Fitting a nanobody to a DUF7508 domain

A surface that mixes greasy and charged side chains poses a chemical problem: a binder must bury the first kind without stripping water from the second and leaving them unpartnered. The target here, a DUF7508 domain-containing protein from a Rhodospirillaceae bacterium, offers such a surface, largely on helices. All structures and outcomes below are computed, and none is measured.

Target: MSIRLDKPWIEFSKQSIDRLTGHLGVYQLANAGKEIIYIGVAGARSRFGLRGELQKWLELDDIATSFFRLEVTMAYKTRHAELLQIFLYDFKRLPLANKNLNVKSMGRLNVG

Starting nanobody: EVQLVESGGGLVQAGGSLRLSCVASGISISDNALAWYRQPPGNERDWVATIVLSLTAEADSVKGRFTVSRDNAKNTLYLQMNSLEPEDTATYYCWDFDDKIWGQGTLVTVSS

Numbering runs sequentially along each chain, not by an antibody scheme. Mutations are always in the binder, and the residues they contact are the target's. Each trial modifies the baseline, the best design so far.

Trial 1. Problem: Would glutamine in place of Asn32 (CDR1) and asparagine in place of Phe97 (CDR3) tighten or loosen the predicted grip? Solution: Loosen it. Asn32 only grazes Lys77, whereas Phe97 rests against Leu84 and Leu94, and the variant has no reliable pose. Putting a polar amide against those leucines is the likelier cause.

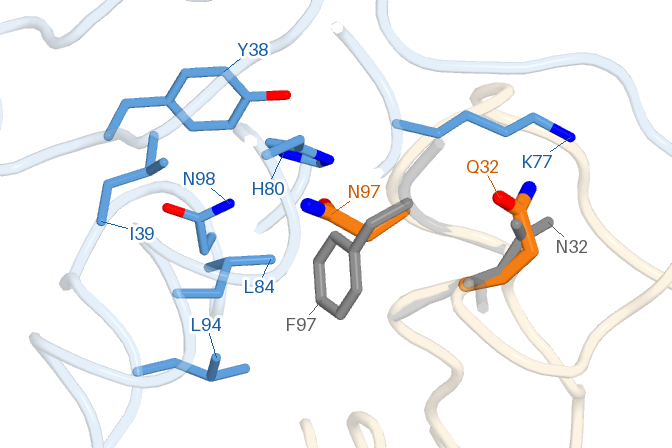
Binder Asn97 and Gln32, laid onto the earlier pose near target Lys77, Leu84 and Leu94, with old side chains gray, new ones orange and target residues blue. Each close-up shows one of several predicted models, with close polar atoms joined by dashes; the text goes by what most predictions agree on, which may be fewer bonds.

Trial 2. Problem: Could you tell me whether glutamine in place of Asp31 (CDR1) and leucine in place of Lys100 (CDR3) improve predicted affinity? Solution: Yes, it improves. Position 31 skims Ala81 either way. Lys100's salt bridge to Glu53 and hydrogen bond to the Val41 backbone give way to a backbone-to-backbone hydrogen bond with Arg108, so that salt bridge seems dispensable. Both mutations enter the baseline.

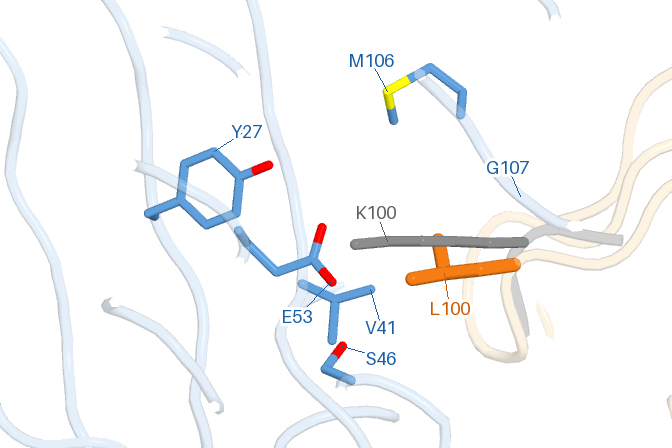
Leucine in place of binder Lys100, near target Val41 and Glu53.

Trial 3. Problem: Tell me whether tyrosine in place of Asp98 (CDR3) leaves predicted binding better or worse. Solution: Far better. Aspartate touches Lys77 and hydrogen-bonds to His80, while tyrosine lies against Val41, Tyr76 and Lys77. This patch probably rewards nonpolar surface over a carboxylate, which is costly to bury. Tyr98 is kept.

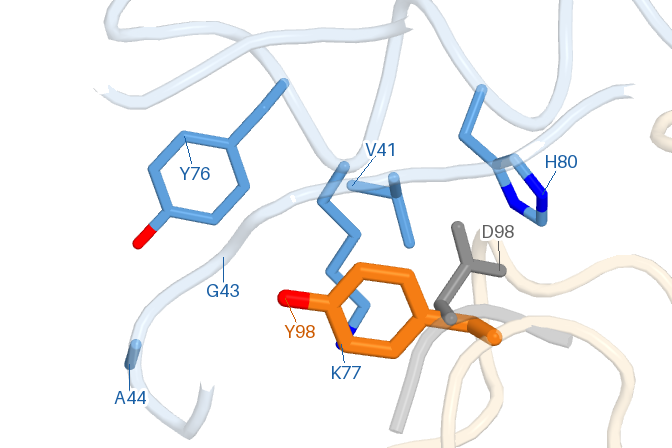
Tyrosine in place of binder Asp98, near target Val41, Tyr76, Lys77 and His80.

Trial 4. Problem: Up, down or flat: predicted binding with asparagine in place of Thr50 and isoleucine in place of Val52 (both CDR2), plus valine in place of Ile101 (CDR3)? Solution: Sharply down. In the baseline, Thr50 meets Leu94, Val52 fits against Ala81, Leu84 and Gln85, and Ile101 touches Arg108. The variant finds no dependable placement. Crowding at the helix is possible, but no mutation is isolated.

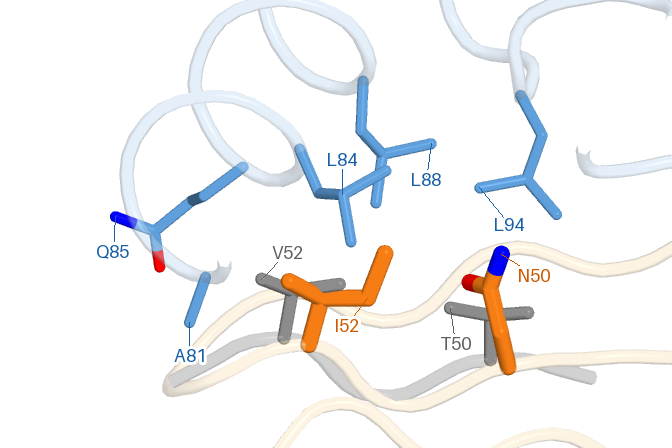
Binder Ile52 and Asn50, near target Ala81, Leu84, Gln85 and Leu94.

Trial 5. Problem: Are asparagine in place of Leu55 (CDR2) and valine in place of Leu100 (CDR3) expected to increase affinity? Solution: No, a decrease is expected. Leu55 covers Gln85, Leu88 and Tyr89, but asparagine keeps only Gln85, adding a hydrogen bond to it. Val100 touches Met106 and lacks the Arg108 backbone bond. The new hydrogen bond apparently cannot repay these losses.

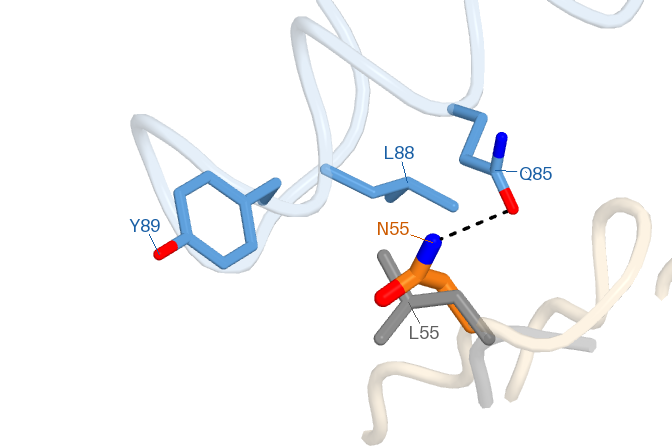
Asparagine in place of binder Leu55, near target Gln85, Leu88 and Tyr89.

Trial 6. Problem: Would valine in place of Tyr98 and lysine in place of Leu100, both in CDR3, tighten or loosen the modelled grip? Solution: Neither, likely. Valine retains only Lys77 among tyrosine's partners, while lysine trades the Arg108 bond for its earlier links to Val41 and Glu53. The effects may offset each other, or both may be small. The baseline stands.

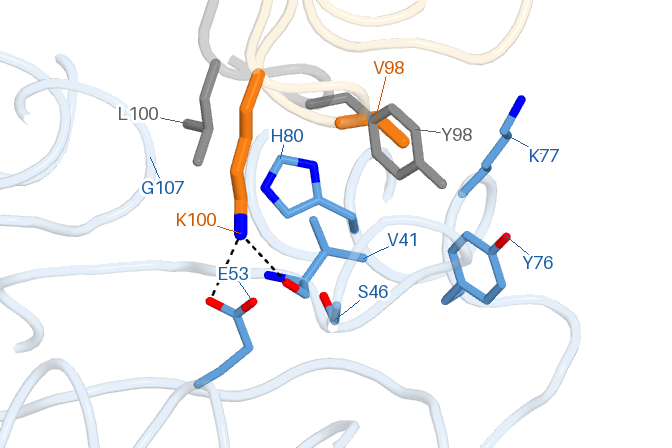
Binder Val98 and Lys100, near target Val41, Glu53, Tyr76 and Lys77.

Trial 7. Problem: Could you say whether isoleucine in place of both Thr50 (CDR2) and Phe97 (CDR3) improves predicted affinity? Solution: No, it drops steeply. Thr50 and Phe97 both lean on Leu94, with the ring also reaching Asn98, and the variant has no trustworthy pose. Both replacements are nonpolar, which suggests that shape matters here as well as greasiness.

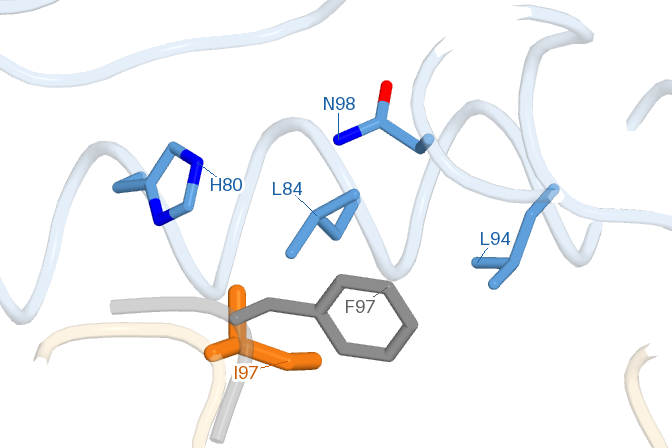
Isoleucine in place of binder Phe97, near target Leu84, Leu94 and Asn98.

Trial 8. Problem: Tell me whether isoleucine in place of Leu55 (CDR2) and proline in place of Ile101 (CDR3) leave modelled binding better or worse. Solution: Worse. Ile55 holds Gln85 and Tyr89 but misses Leu88, proline gives up Ile101's contact with Arg108, and the binder shifts. Either the altered branching or the stiffened backbone could be responsible.

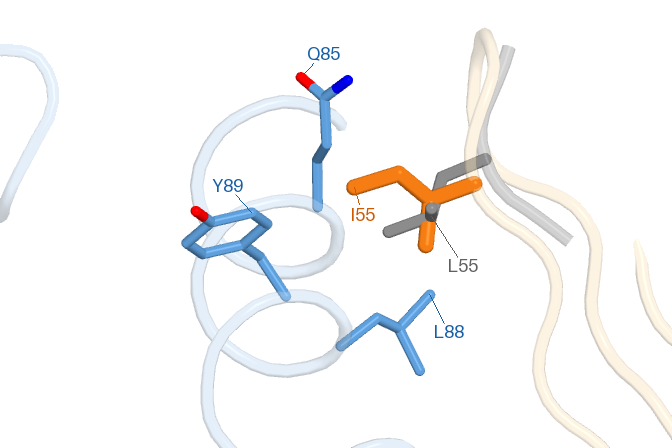
Isoleucine in place of binder Leu55, near target Gln85, Leu88 and Tyr89.

Trial 9. Problem: Up, down or flat: predicted binding with serine in place of Leu100 (CDR3)? Solution: Down. The backbone bond to Arg108 disappears, and serine merely brushes Met106, Gly107 and Arg108. Since that bond uses no side-chain atoms, leucine may help by positioning the loop.

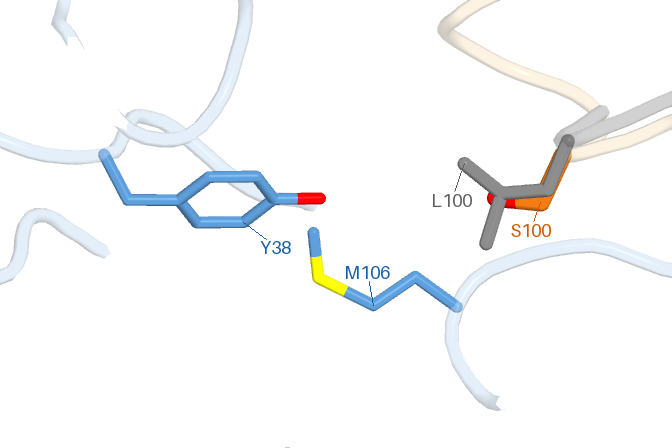
Serine in place of binder Leu100, near target Tyr38 and Met106.

Trial 10. Problem: Are threonine in place of Ser30 and histidine in place of Asn32 (both CDR1), plus valine in place of Ala57 (CDR2), expected to increase affinity? Solution: Yes, an increase is expected. Position 30 makes no lasting contact, and His32 rests on Lys77 where asparagine forms a hydrogen bond. Val57 keeps alanine's Leu88 contact and adds Lys92. Wider nonpolar coverage may help, though the credit cannot be divided. All three are carried forward.

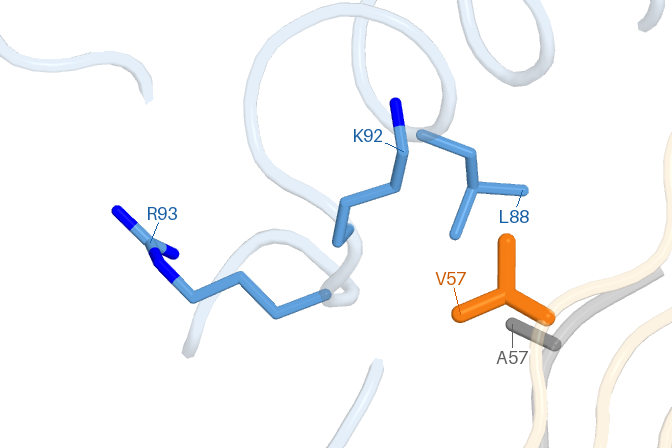
Valine in place of binder Ala57, near target Leu88 and Lys92.

Trial 11. Problem: Would proline in place of Phe97 (CDR3) tighten or loosen the predicted grip? Solution: Loosen it greatly. Phenylalanine spans Leu84, Leu94 and Asn98, whereas proline holds no stable contact and the pose moves. This lone mutation probably empties a hydrophobic patch and may also distort the loop.

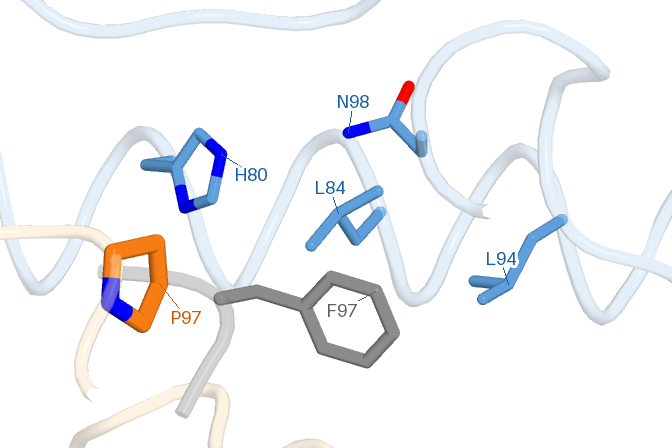
Proline in place of binder Phe97, near target Leu84, Leu94 and Asn98.

Trial 12. Problem: Could you tell me whether tyrosine in place of Leu53 (CDR2), with aspartate in place of Tyr98 and proline in place of Leu100 (both CDR3), improves predicted affinity? Solution: No, it falls heavily. Tyr53 keeps Ala81 and Gln85 but loses Glu82. Asp98 exchanges Val41 and Tyr76 for a hydrogen bond to His80, Pro100 abandons leucine's current partner, Leu109, and the binder shifts. Reversing trial 3 plausibly contributes.

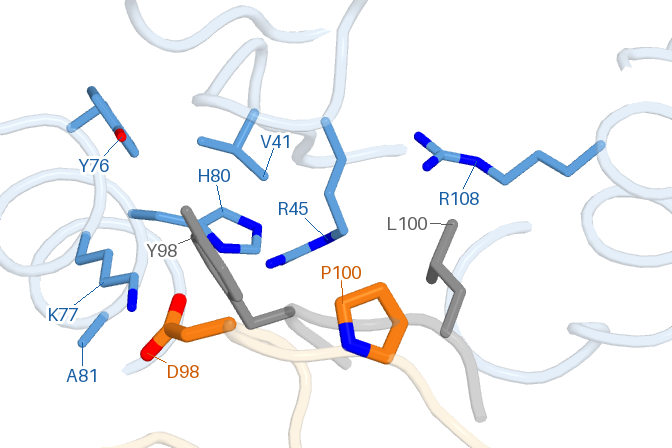
Binder Asp98 and Pro100, near target Val41, Tyr76, His80 and Arg108.

Trial 13. Problem: Tell me whether leucine in place of Val52 and asparagine in place of Leu55, both in CDR2, leave predicted binding better or worse. Solution: Much worse. The original pair lines the helix from Ala81 to Tyr89, and the variant has no credible pose. Asn55 still allows a pose in trial 5, so extra bulk at 52 is suspect, although the baselines differ.

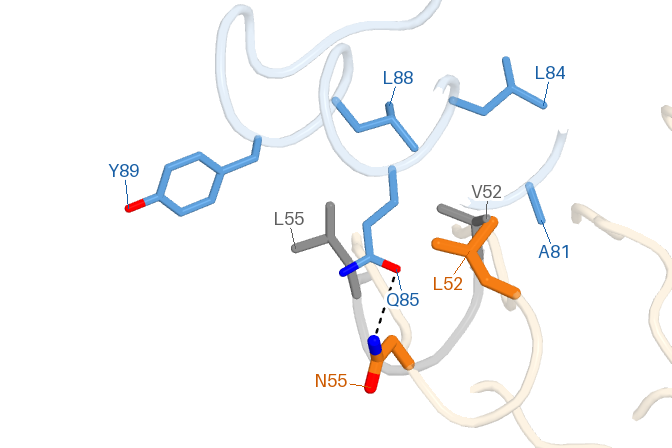
Binder Leu52 and Asn55, near target Ala81, Gln85, Leu88 and Tyr89.

Trial 14. Problem: Up, down or flat: modelled binding with leucine in place of Phe97 and serine in place of Tyr98, both in CDR3? Solution: Far down. Close packing becomes glancing contact, with Leu97 just reaching Leu84 and Asn98, and both new residues skimming Val41 and His80. The pose shifts, perhaps because shrinking both neighbours leaves the interface underfilled.

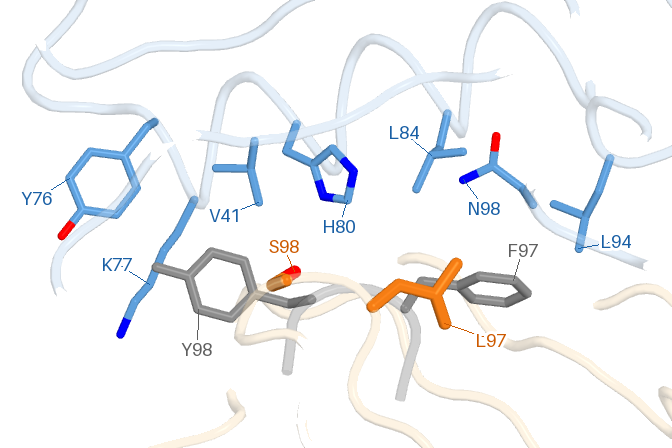
Binder Leu97 and Ser98, near target Val41, His80, Leu84 and Leu94.

Trial 15. Problem: Are aspartate in place of Ser28 (CDR1) and leucine in place of Tyr98 (CDR3) expected to increase affinity? Solution: Yes, an increase is expected. Position 28 has no persistent contact before or after. Leu98 keeps Val41 and Lys77 and trades Tyr76 for His80. A better nonpolar fit is plausible, though Asp28 may act indirectly. Both join the baseline.

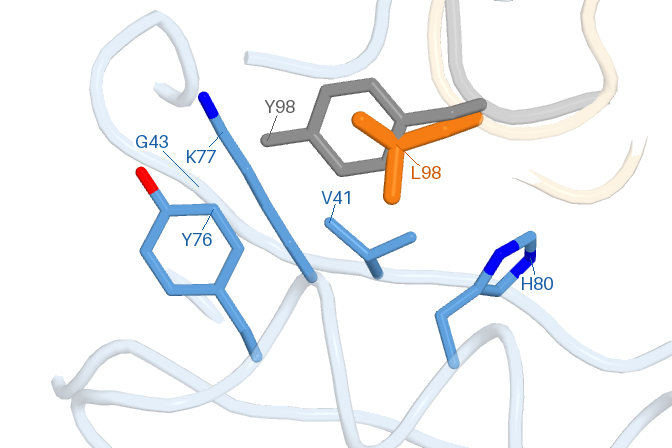
Leucine in place of binder Tyr98, near target Val41, Tyr76, Lys77 and His80.

Trial 16. Problem: Would valine in place of Ala33 (CDR1), glutamate in place of Ser54 (CDR2) and glutamate in place of Asp99 (CDR3) tighten or loosen the predicted grip? Solution: Loosen it considerably. Val33 presses on Ala81 and Leu84, where alanine just grazes Leu84. Position 54 still skims Gln85, and Glu99 gains a salt bridge to Arg45. However, binder Phe97 loses Leu84 and binder Leu98 loses Val41, so the additions may displace better contacts.

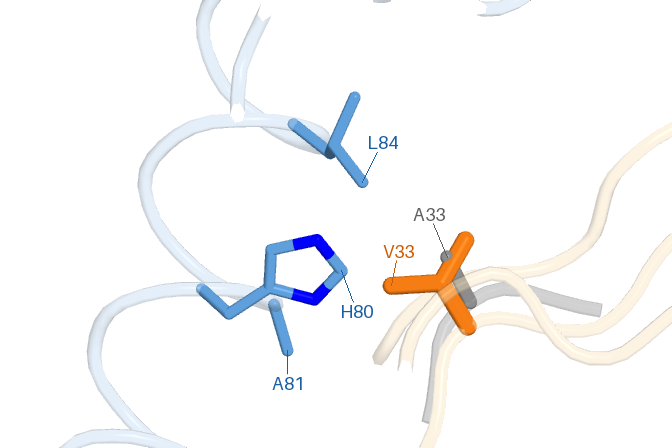
Valine in place of binder Ala33, near target His80, Ala81 and Leu84.

Trial 17. Problem: Could you say whether histidine in place of Leu98 and isoleucine in place of Leu100, both in CDR3, improve predicted affinity? Solution: No, it drops sharply. His98 keeps Val41 and Lys77 but loses His80. Ile100 leaves Leu109 for Met106 and a backbone bond to Arg108. Histidine's polarity may be unwelcome, but these modest changes do not explain so large a fall.

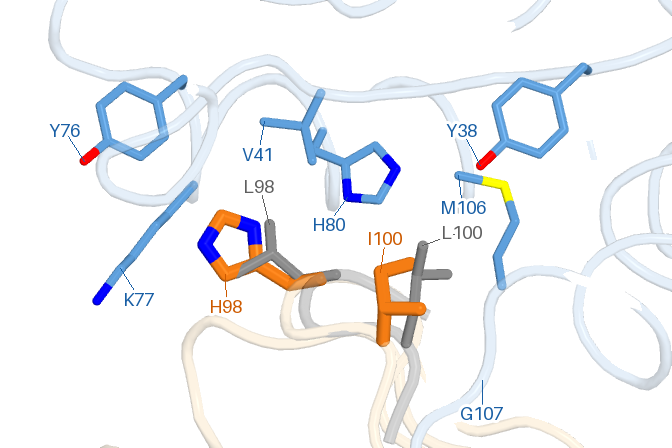
Binder His98 and Ile100, near target Val41, Lys77, His80 and Met106.

Trial 18. Problem: Tell me whether lysine in place of Leu55 (CDR2) and phenylalanine in place of Leu98 (CDR3) leave predicted binding better or worse. Solution: Far worse. Lys55 keeps leucine's partners and Phe98 adds Tyr76, yet the pose shifts and binder Phe97 loses Leu84. Tyrosine's showing at 98 argues against blaming a ring alone, and a charge beside Leu88 and Tyr89 may be costly.

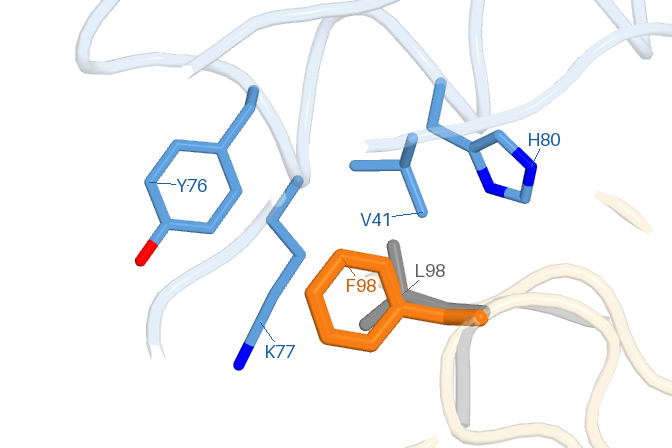
Phenylalanine in place of binder Leu98, near target Val41, Tyr76, Lys77 and His80.

The best design comes from trial 15. It carries Asp28, Thr30, Gln31, His32, Val57, Leu98 and Leu100, has a confidently modelled interface, and is predicted to bind far better than the start.

Final nanobody: EVQLVESGGGLVQAGGSLRLSCVASGIDITQHALAWYRQPPGNERDWVATIVLSLTVEADSVKGRFTVSRDNAKNTLYLQMNSLEPEDTATYYCWDFLDLIWGQGTLVTVSS

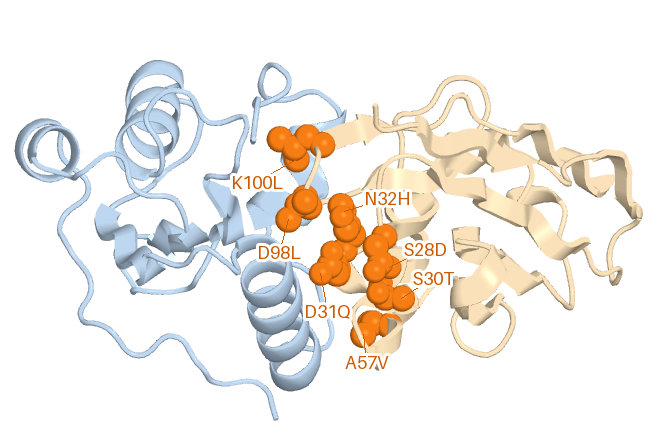
The final complex, with the target pale blue, the binder pale orange and side chains that differ from the start as orange spheres.

The predictions favor a largely nonpolar, closely fitted binder surface. In CDR3, they favor phenylalanine at 97 against target Leu84, Leu94 and Asn98, leucine (or tyrosine) at 98 against target Val41 and Lys77, and leucine at 100 beside target Leu109. In CDR2, binder Thr50, Val52, Leu53, Leu55 and Val57 cover the target from Ala81 to Lys92. Framework residues complete the interface, with binder Trp47 on target Leu94 and Lys99, and binder Tyr37 and Trp102 hydrogen-bonding to target Asn102.

The predictions disfavor proline at 97, aspartate at 98 and serine at 100. Less certainly, because the mutations come in groups, they disfavor other replacements at 97, changes at 50, added bulk at 33 or 52, and polar or charged residues at 55. They give no reason to trade well-fitted packing for an extra hydrogen bond or salt bridge.